Engineer: The target is Coenzyme PQQ synthesis protein D from Intestinibacter bartlettii.

Target sequence: MWFNVIMKIKSGYIFRNIADQPMVIPVSDRIADFNGIISLNEAGAFLWRLLEPGAERDELISALLGEYDLSRTDAEKDVDDFIKILSERNVLENQ

Starting minibinder sequence: NNNSFGINDNITEKEFESKFKFLEGAYKKVIKYLKKKGFAQKDFEIAEGYYKKALKILKKEKDLVKKFLAVSLYIYLLEEHLEELKQ

A model of the two together, with the target as the first chain:
Amino acid sequence: MWFNVIMKIKSGYIFRNIADQPMVIPVSDRIADFNGIISLNEAGAFLWRLLEPGAERDELISALLGEYDLSRTDAEKDVDDFIKILSERNVLENQ
Amino acid sequence: NNNSFGINDNITEKEFESKFKFLEGAYKKVIKYLKKKGFAQKDFEIAEGYYKKALKILKKEKDLVKKFLAVSLYIYLLEEHLEELKQ
Repeated sequence: MWFNVIMKIKSGYIFRNIADQPMVIPVSDRIADFNGIISLNEAGAFLWRLLEPGAERDELISALLGEYDLSRTDAEKDVDDFIKILSERNVLENQ
Repeated sequence: NNNSFGINDNITEKEFESKFKFLEGAYKKVIKYLKKKGFAQKDFEIAEGYYKKALKILKKEKDLVKKFLAVSLYIYLLEEHLEELKQ
């Protein structure tokens, strides 16, 4: 298990509030590729925005620890769970 | 587990209809602003173009979630157009 891999959201998605709903919006030809992610809560949005320019696992963990009151073990699990979901939905580059 | 991150990947017909009404409202808001401020025909055509593109996709697409995402995209583009006009 390597923790120095930079993970980045594929181009063609934007994250915006639409009708007061935080949404992941596929743009251009991405609508046809539907990824199964429509919206995210505040924690999911926080991680998504960090991944937009690219981030390593430890950067995501450190950011969660700095923003939320949770243990390092919980932050590691949350990051790993989130990355697993994004990977399964095929929204990460360099995979 | 979607609960930890609030990931939503399903849409009801009622949720789609609500978002579509928002699209109609966004379009009407842009048109009302353009008429009030006396903008050029080109700016009207941009707004009409976005709305027509959304309707064209909704006519061809059968998947409810893809329709919902398309409507949401064009709400975003209409709102972006309105903000640009205000600058």

Analyst: All structures and outcomes here come from computation, and none has been measured in an experiment.

Engineer: The first step is Y76D. In helix 3 of the binder, Y76 rests against the target's I14, R16 and I18. What happens with aspartate?

Analyst: The design is expected to be a far weaker binder, and the starting sequence remains the running best. No reliable bound arrangement emerges. A short, charged side chain probably cannot replace a ring covering two isoleucines, even with an arginine nearby.

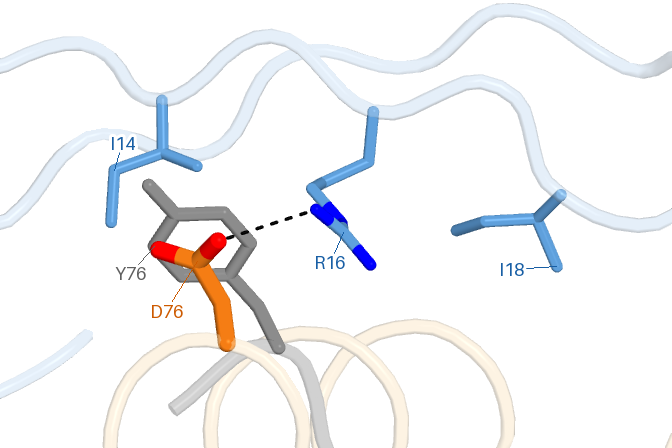
Y76D beside target I14, R16 and I18, with the old side chain in gray, the new one in orange and target residues in blue. Dashes in these pictures mark polar contacts in a single prediction; the text goes by what most predictions agree on, which may be fewer bonds.

Engineer: What about S72M, on the same helix? The serine touches target M23.

Analyst: It ranks better and becomes the running best. Methionine keeps M23 and also reaches target I18 and I25, so its longer, nonpolar side chain likely covers more of these hydrophobic strands. The gain comes even though binder N8 loses its backbone hydrogen bonds to target I38 and S39.

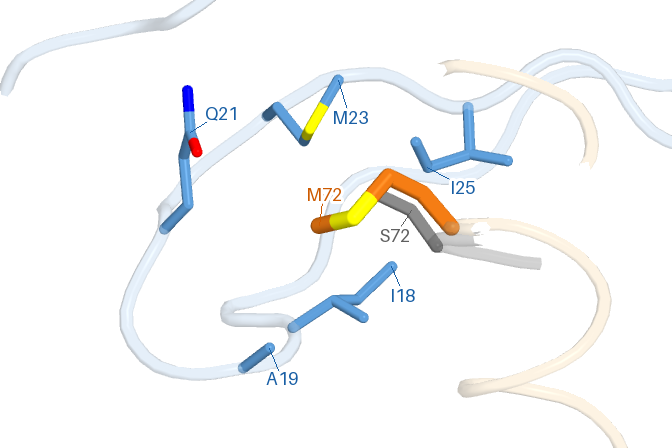
S72M with target I18, M23 and I25.

Engineer: With M72 in place, the next step pairs N1S with L69N. Binder N1 has no lasting contact, while L69 in helix 3 lies against target P26 and F34.

Analyst: The pair comes out far ahead in the prediction, and both swaps join the running best. The binder shifts, with N69 touching target I37 and hydrogen bonding to its backbone. In the binder's opening loop, G6 takes over from S4 and F5 in bonding to target N41, and N8 bonds to target Q21. Since S1 makes no steady contact, N69 is the likelier cause, though this step does not separate them.

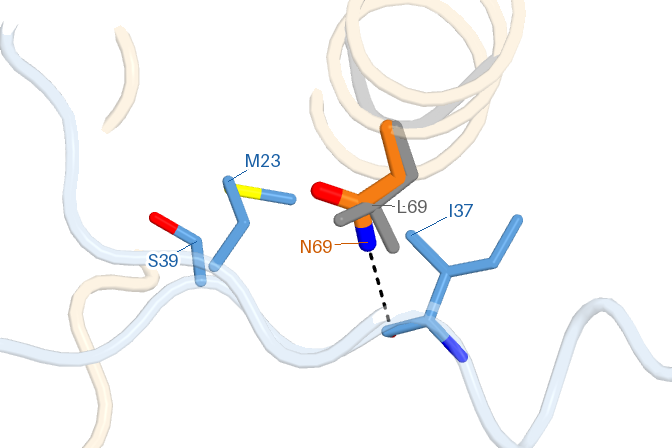
L69N near target M23, I37 and S39, with the old binder laid onto the new pose.

Engineer: How do F5K and M72V fare together? In the binder's loop, F5 touches target A43, L47 and D78, while M72 now meets target I18, Q21 and M23.

Analyst: The calculation disfavors them, so neither stays. Lysine leaves the ring's site for target I85, and valine keeps I18 and M23 but loses Q21. Either swap could reduce useful packing, and their shares are unknown.

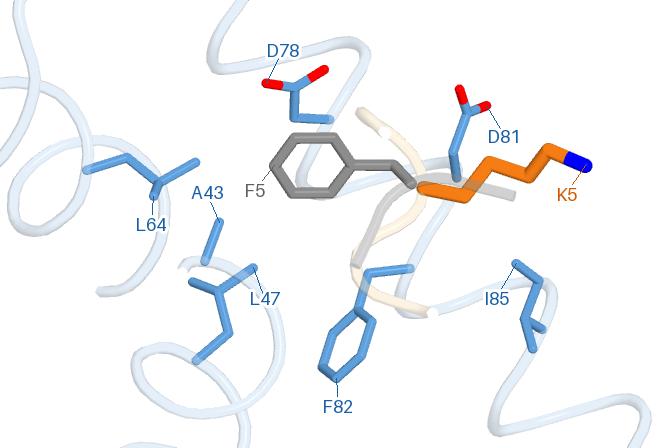
F5K with target A43, L47, D78 and I85.

Engineer: In that loop, binder I7 sits against target I38, F82 and I85. What does I7W do?

Analyst: It ranks worse, and isoleucine stays. Tryptophan keeps those partners and adds target L40, L86 and R89, but binder N69 loses its hydrogen bond to target I37. The bulky ring may disturb the fit elsewhere, so touching more residues need not help.

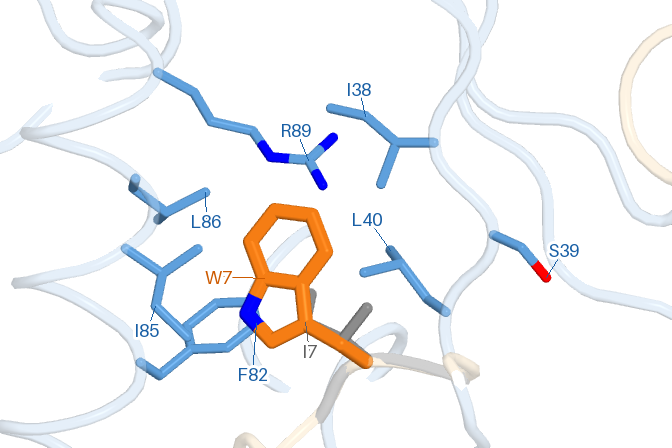
I7W among target I38, L40, F82, I85, L86 and R89.

Engineer: Next are F22V and F68Q. Binder F22 in helix 1 touches target A19, and F68 in helix 3 touches target Q21.

Analyst: The pair is predicted to be tolerated, with no clear gain, so the running best is unchanged. Valine still reaches A19, while glutamine has no stable partner. Neither ring appears essential.

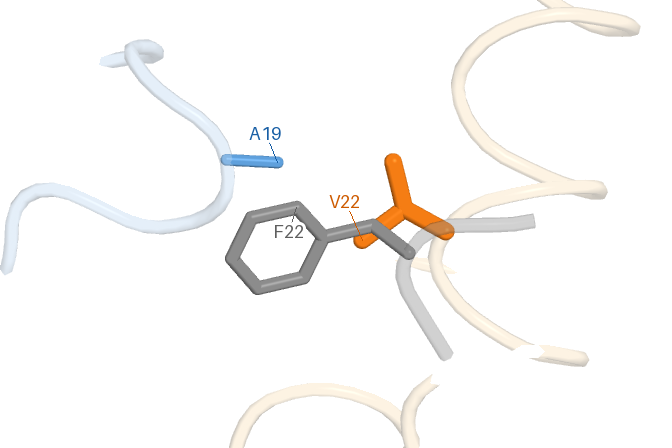
F22V beside target A19.

Engineer: And N69V? The asparagine lies against target I37 and hydrogen bonds to its backbone.

Analyst: That swap comes out behind in the prediction and is dropped. The binder shifts, and valine meets target P26 and F34, as leucine did earlier. Binder G6 and N8 lose their hydrogen bonds to target N41, S39 and Q21. This suggests that the amide at 69 supports a placement that neither nonpolar side chain holds.

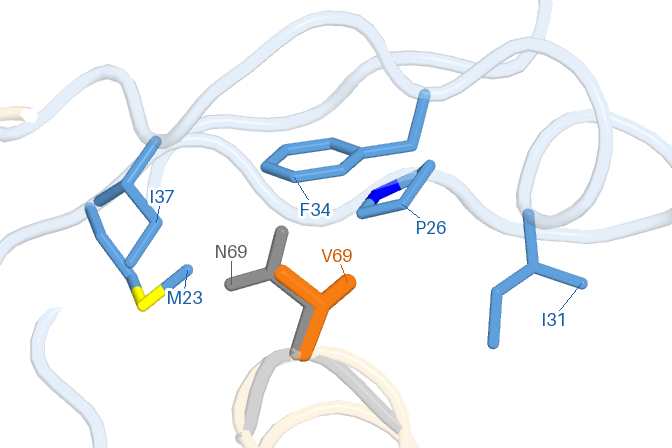
N69V near target P26, F34 and I37, with the old binder laid onto the new pose.

Engineer: What about Y76S? The tyrosine now spans target I14, R16, I18, I25 and V27.

Analyst: It is predicted to be severely damaging, so tyrosine stays. The binder cannot be placed with confidence. Because neutral serine fares badly just as aspartate does, the missing ring is a likelier explanation than charge alone.

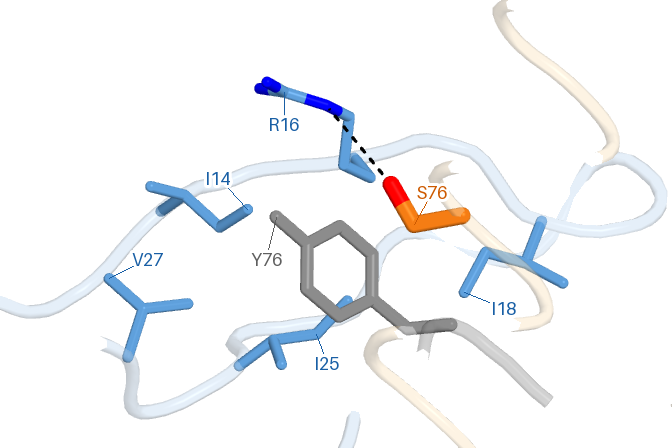
Y76S with target I14, R16, I18, I25 and V27.

Engineer: This step combines N8L and M72S. Binder N8 hydrogen bonds to target Q21 and lies along target S39, bonding backbone to backbone. Binder M72 touches target I18, Q21 and M23.

Analyst: The combination ranks far worse and is set aside. Leucine keeps the backbone bond and touches Q21, but its side chain cannot hydrogen bond. Serine reaches only M23, and binder Y76 also loses target I18. Thinner hydrophobic cover and the missing polar bond may both contribute.

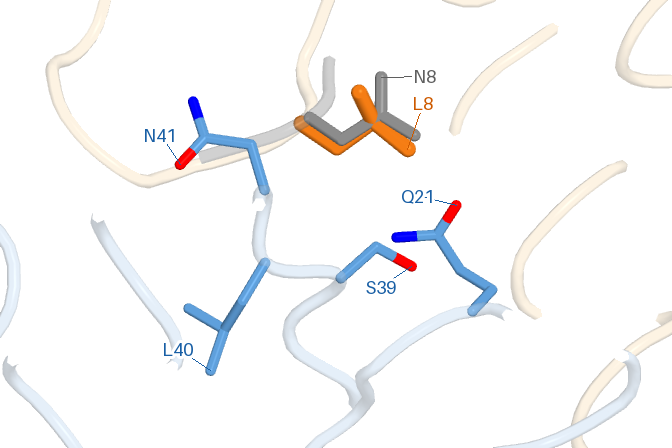
N8L with target Q21, S39, L40 and N41.

Engineer: Binder A70, in helix 3, has no consistent contact with the target. How does A70D fare?

Analyst: The result is expected to be a weaker binder, so alanine remains. Aspartate meets target F34, and the neighboring binder N69 loses its bond to the target I37 backbone. A carboxylate probably sits poorly against that nonpolar ring.

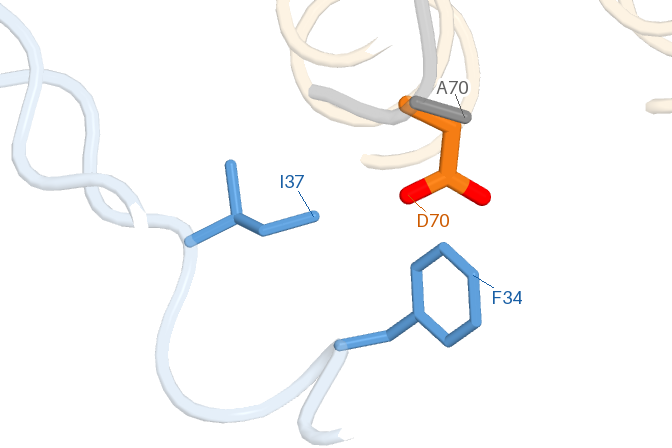
A70D near target F34 and I37.

Engineer: What about F5M with F68I? Binder F5 contacts target A43, L47 and D78, and F68 contacts target Q21.

Analyst: They are disfavored by the calculation and not kept. Methionine lies against target D78, D81 and F82, away from A43 and L47, while isoleucine finds no steady partner. Binder N69 again loses its hydrogen bond. The earlier tolerance of F68Q points toward position 5, but neither swap is isolated here.

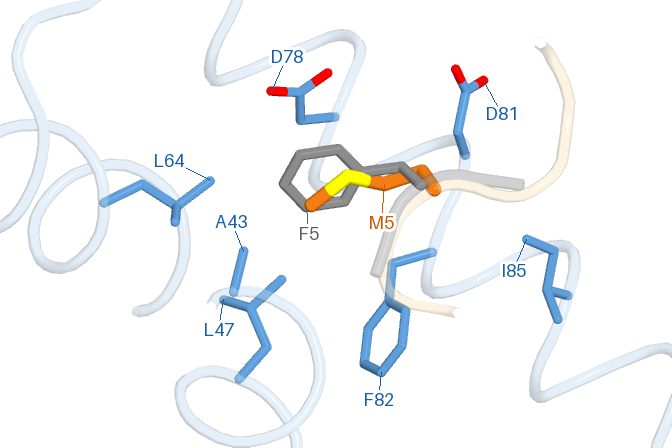
F5M with target A43, L47, D78, D81 and F82.

Engineer: And N8L alone, replacing the asparagine that bonds to target Q21 and S39?

Analyst: It ranks worse, and asparagine stays. The backbone bond to S39 survives, but the side-chain bond to Q21 goes, and leucine likely suits these polar neighbors less well. The drop is smaller than when M72S accompanies it, which supports the value of binder M72.

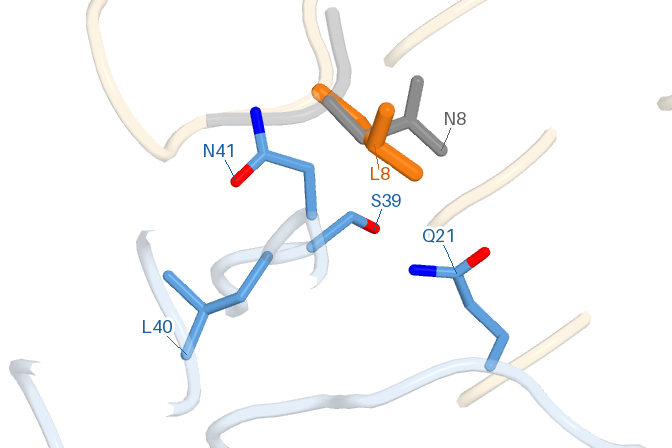
N8L beside target Q21 and S39.

Engineer: Next come F5I and F68S. The binder's ring at 5 rests on target A43, L47 and D78, and the one at 68 on target Q21.

Analyst: This design falls far behind in the prediction, so both rings remain. Isoleucine touches only target D81, and serine makes no lasting contact. Binder K19 also loses target A19, and binder N69 its hydrogen bond. A side chain that branches near the backbone may fit position 5 poorly, though serine could share the blame.

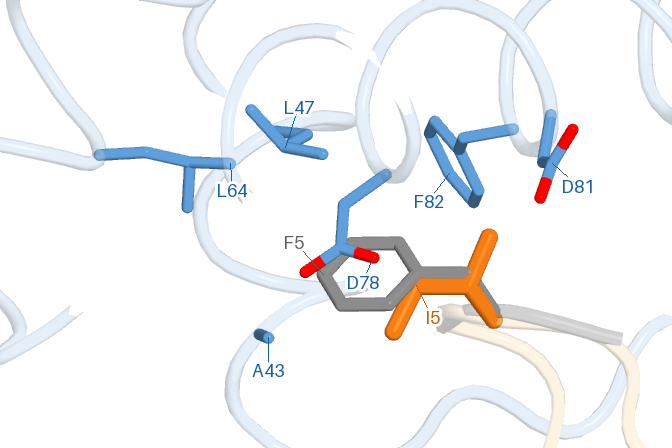
F5I with target A43, L47, D78 and D81.

Engineer: What does F22M do, where the phenylalanine touches target A19?

Analyst: It ranks about level, leaving the running best as it is. Methionine touches A19, as phenylalanine and valine do. This contact seems to accept nonpolar side chains of several shapes.

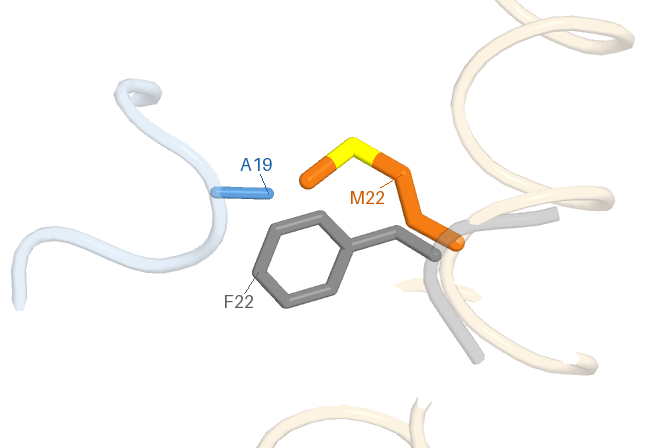
F22M beside target A19.

Engineer: Binder K19, in helix 1, also touches target A19. How about K19I?

Analyst: The calculation strongly disfavors it, and lysine is retained. There is no trustworthy model of the complex, and the lysine's modest contact does not explain so large an effect. In some other variants it hydrogen bonds to the target backbone at I18 or A19, so its reach and polar tip may matter.

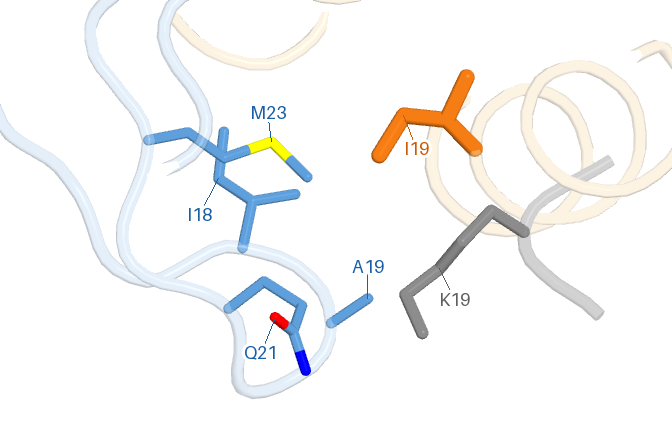
K19I near target I18, A19, Q21 and M23.

Engineer: Now I7N with Y76F. Binder I7 touches target I38, F82 and I85, and Y76 covers target I14, R16, I18, I25 and V27.

Analyst: The pair is predicted to be damaging and is not carried forward. Phenylalanine keeps all the tyrosine's partners. Asparagine gives up the hydrophobic contacts and forms a backbone bond with target S39, while binder G6 and N8 lose their hydrogen bonds and S4 and F5 bond to target N41. That rearrangement makes I7N the likelier cause, although a cost from losing the tyrosine hydroxyl cannot be excluded.

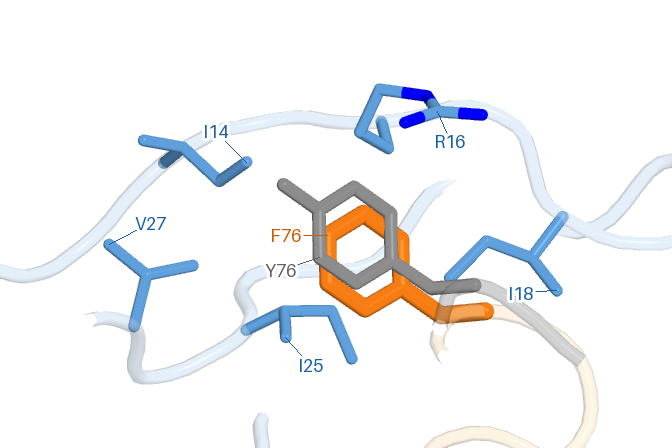
Y76F with target I14, R16, I18, I25 and V27.

Engineer: What about N8D, at the loop position that bonds to target Q21 and S39?

Analyst: It comes out roughly even in the prediction, so the running best keeps asparagine. Aspartate loses the Q21 bond but holds the backbone bond to S39 and also touches target L40 and N41. Taken with leucine, this suggests that a small polar side chain matters more than the Q21 bond itself.

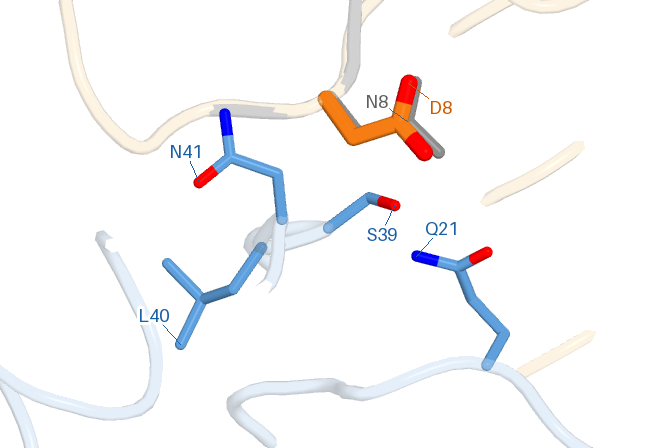
N8D with target Q21, S39, L40 and N41.

Engineer: And F5H, replacing the ring that meets target A43, L47 and D78?

Analyst: It ranks about the same, and phenylalanine stays. Histidine rests on target D81 and I85 instead, so the original contacts are not indispensable. A flat ring may be what suits these target helices, though lysine, methionine and isoleucine each come with a second swap that clouds the comparison.

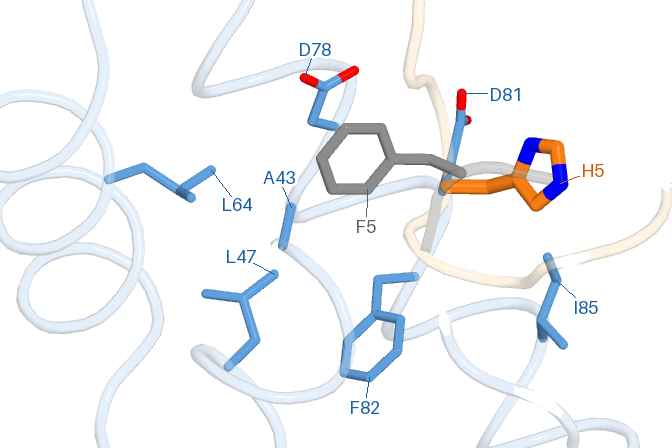
F5H with target A43, L47, D78, D81 and I85.

Engineer: Which design is the best overall?

Analyst: The one carrying N1S, L69N and S72M. It is expected to be a far stronger binder than the start, and its interface is modelled with confidence.

Final sequence: SNNSFGINDNITEKEFESKFKFLEGAYKKVIKYLKKKGFAQKDFEIAEGYYKKALKILKKEKDLVKKFNAVMLYIYLLEEHLEELKQ

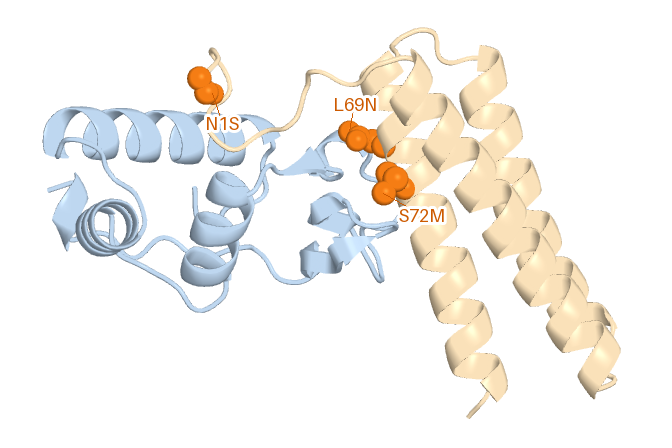
The whole final complex, with the target in pale blue, the binder in pale orange and the side chains that differ from the start as orange spheres.

Engineer: What does this target want from a binder?

Analyst: The predictions favor hydrophobic cover over the target's strands around I14, I18, M23 and I25, supplied by an aromatic ring at binder position 76 and a long nonpolar side chain such as methionine at 72. At binder 69 they prefer asparagine, which can bond to the target I37 backbone.

In the binder's opening loop, they favor backbone bonds from G6 and N8 to target N41 and S39, probably a ring at 5, isoleucine at 7 against target I38, F82 and I85, and a small polar residue at 8. Lysine is preferred to isoleucine at binder 19, for unclear reasons, while 22 and probably 68 allow more freedom.

On the binder, the predictions argue against small polar residues at 76, shortening 72, nonpolar replacements at 8 or 69, aspartate at 70 beside target F34, and a much bulkier or, probably, a polar residue at 7.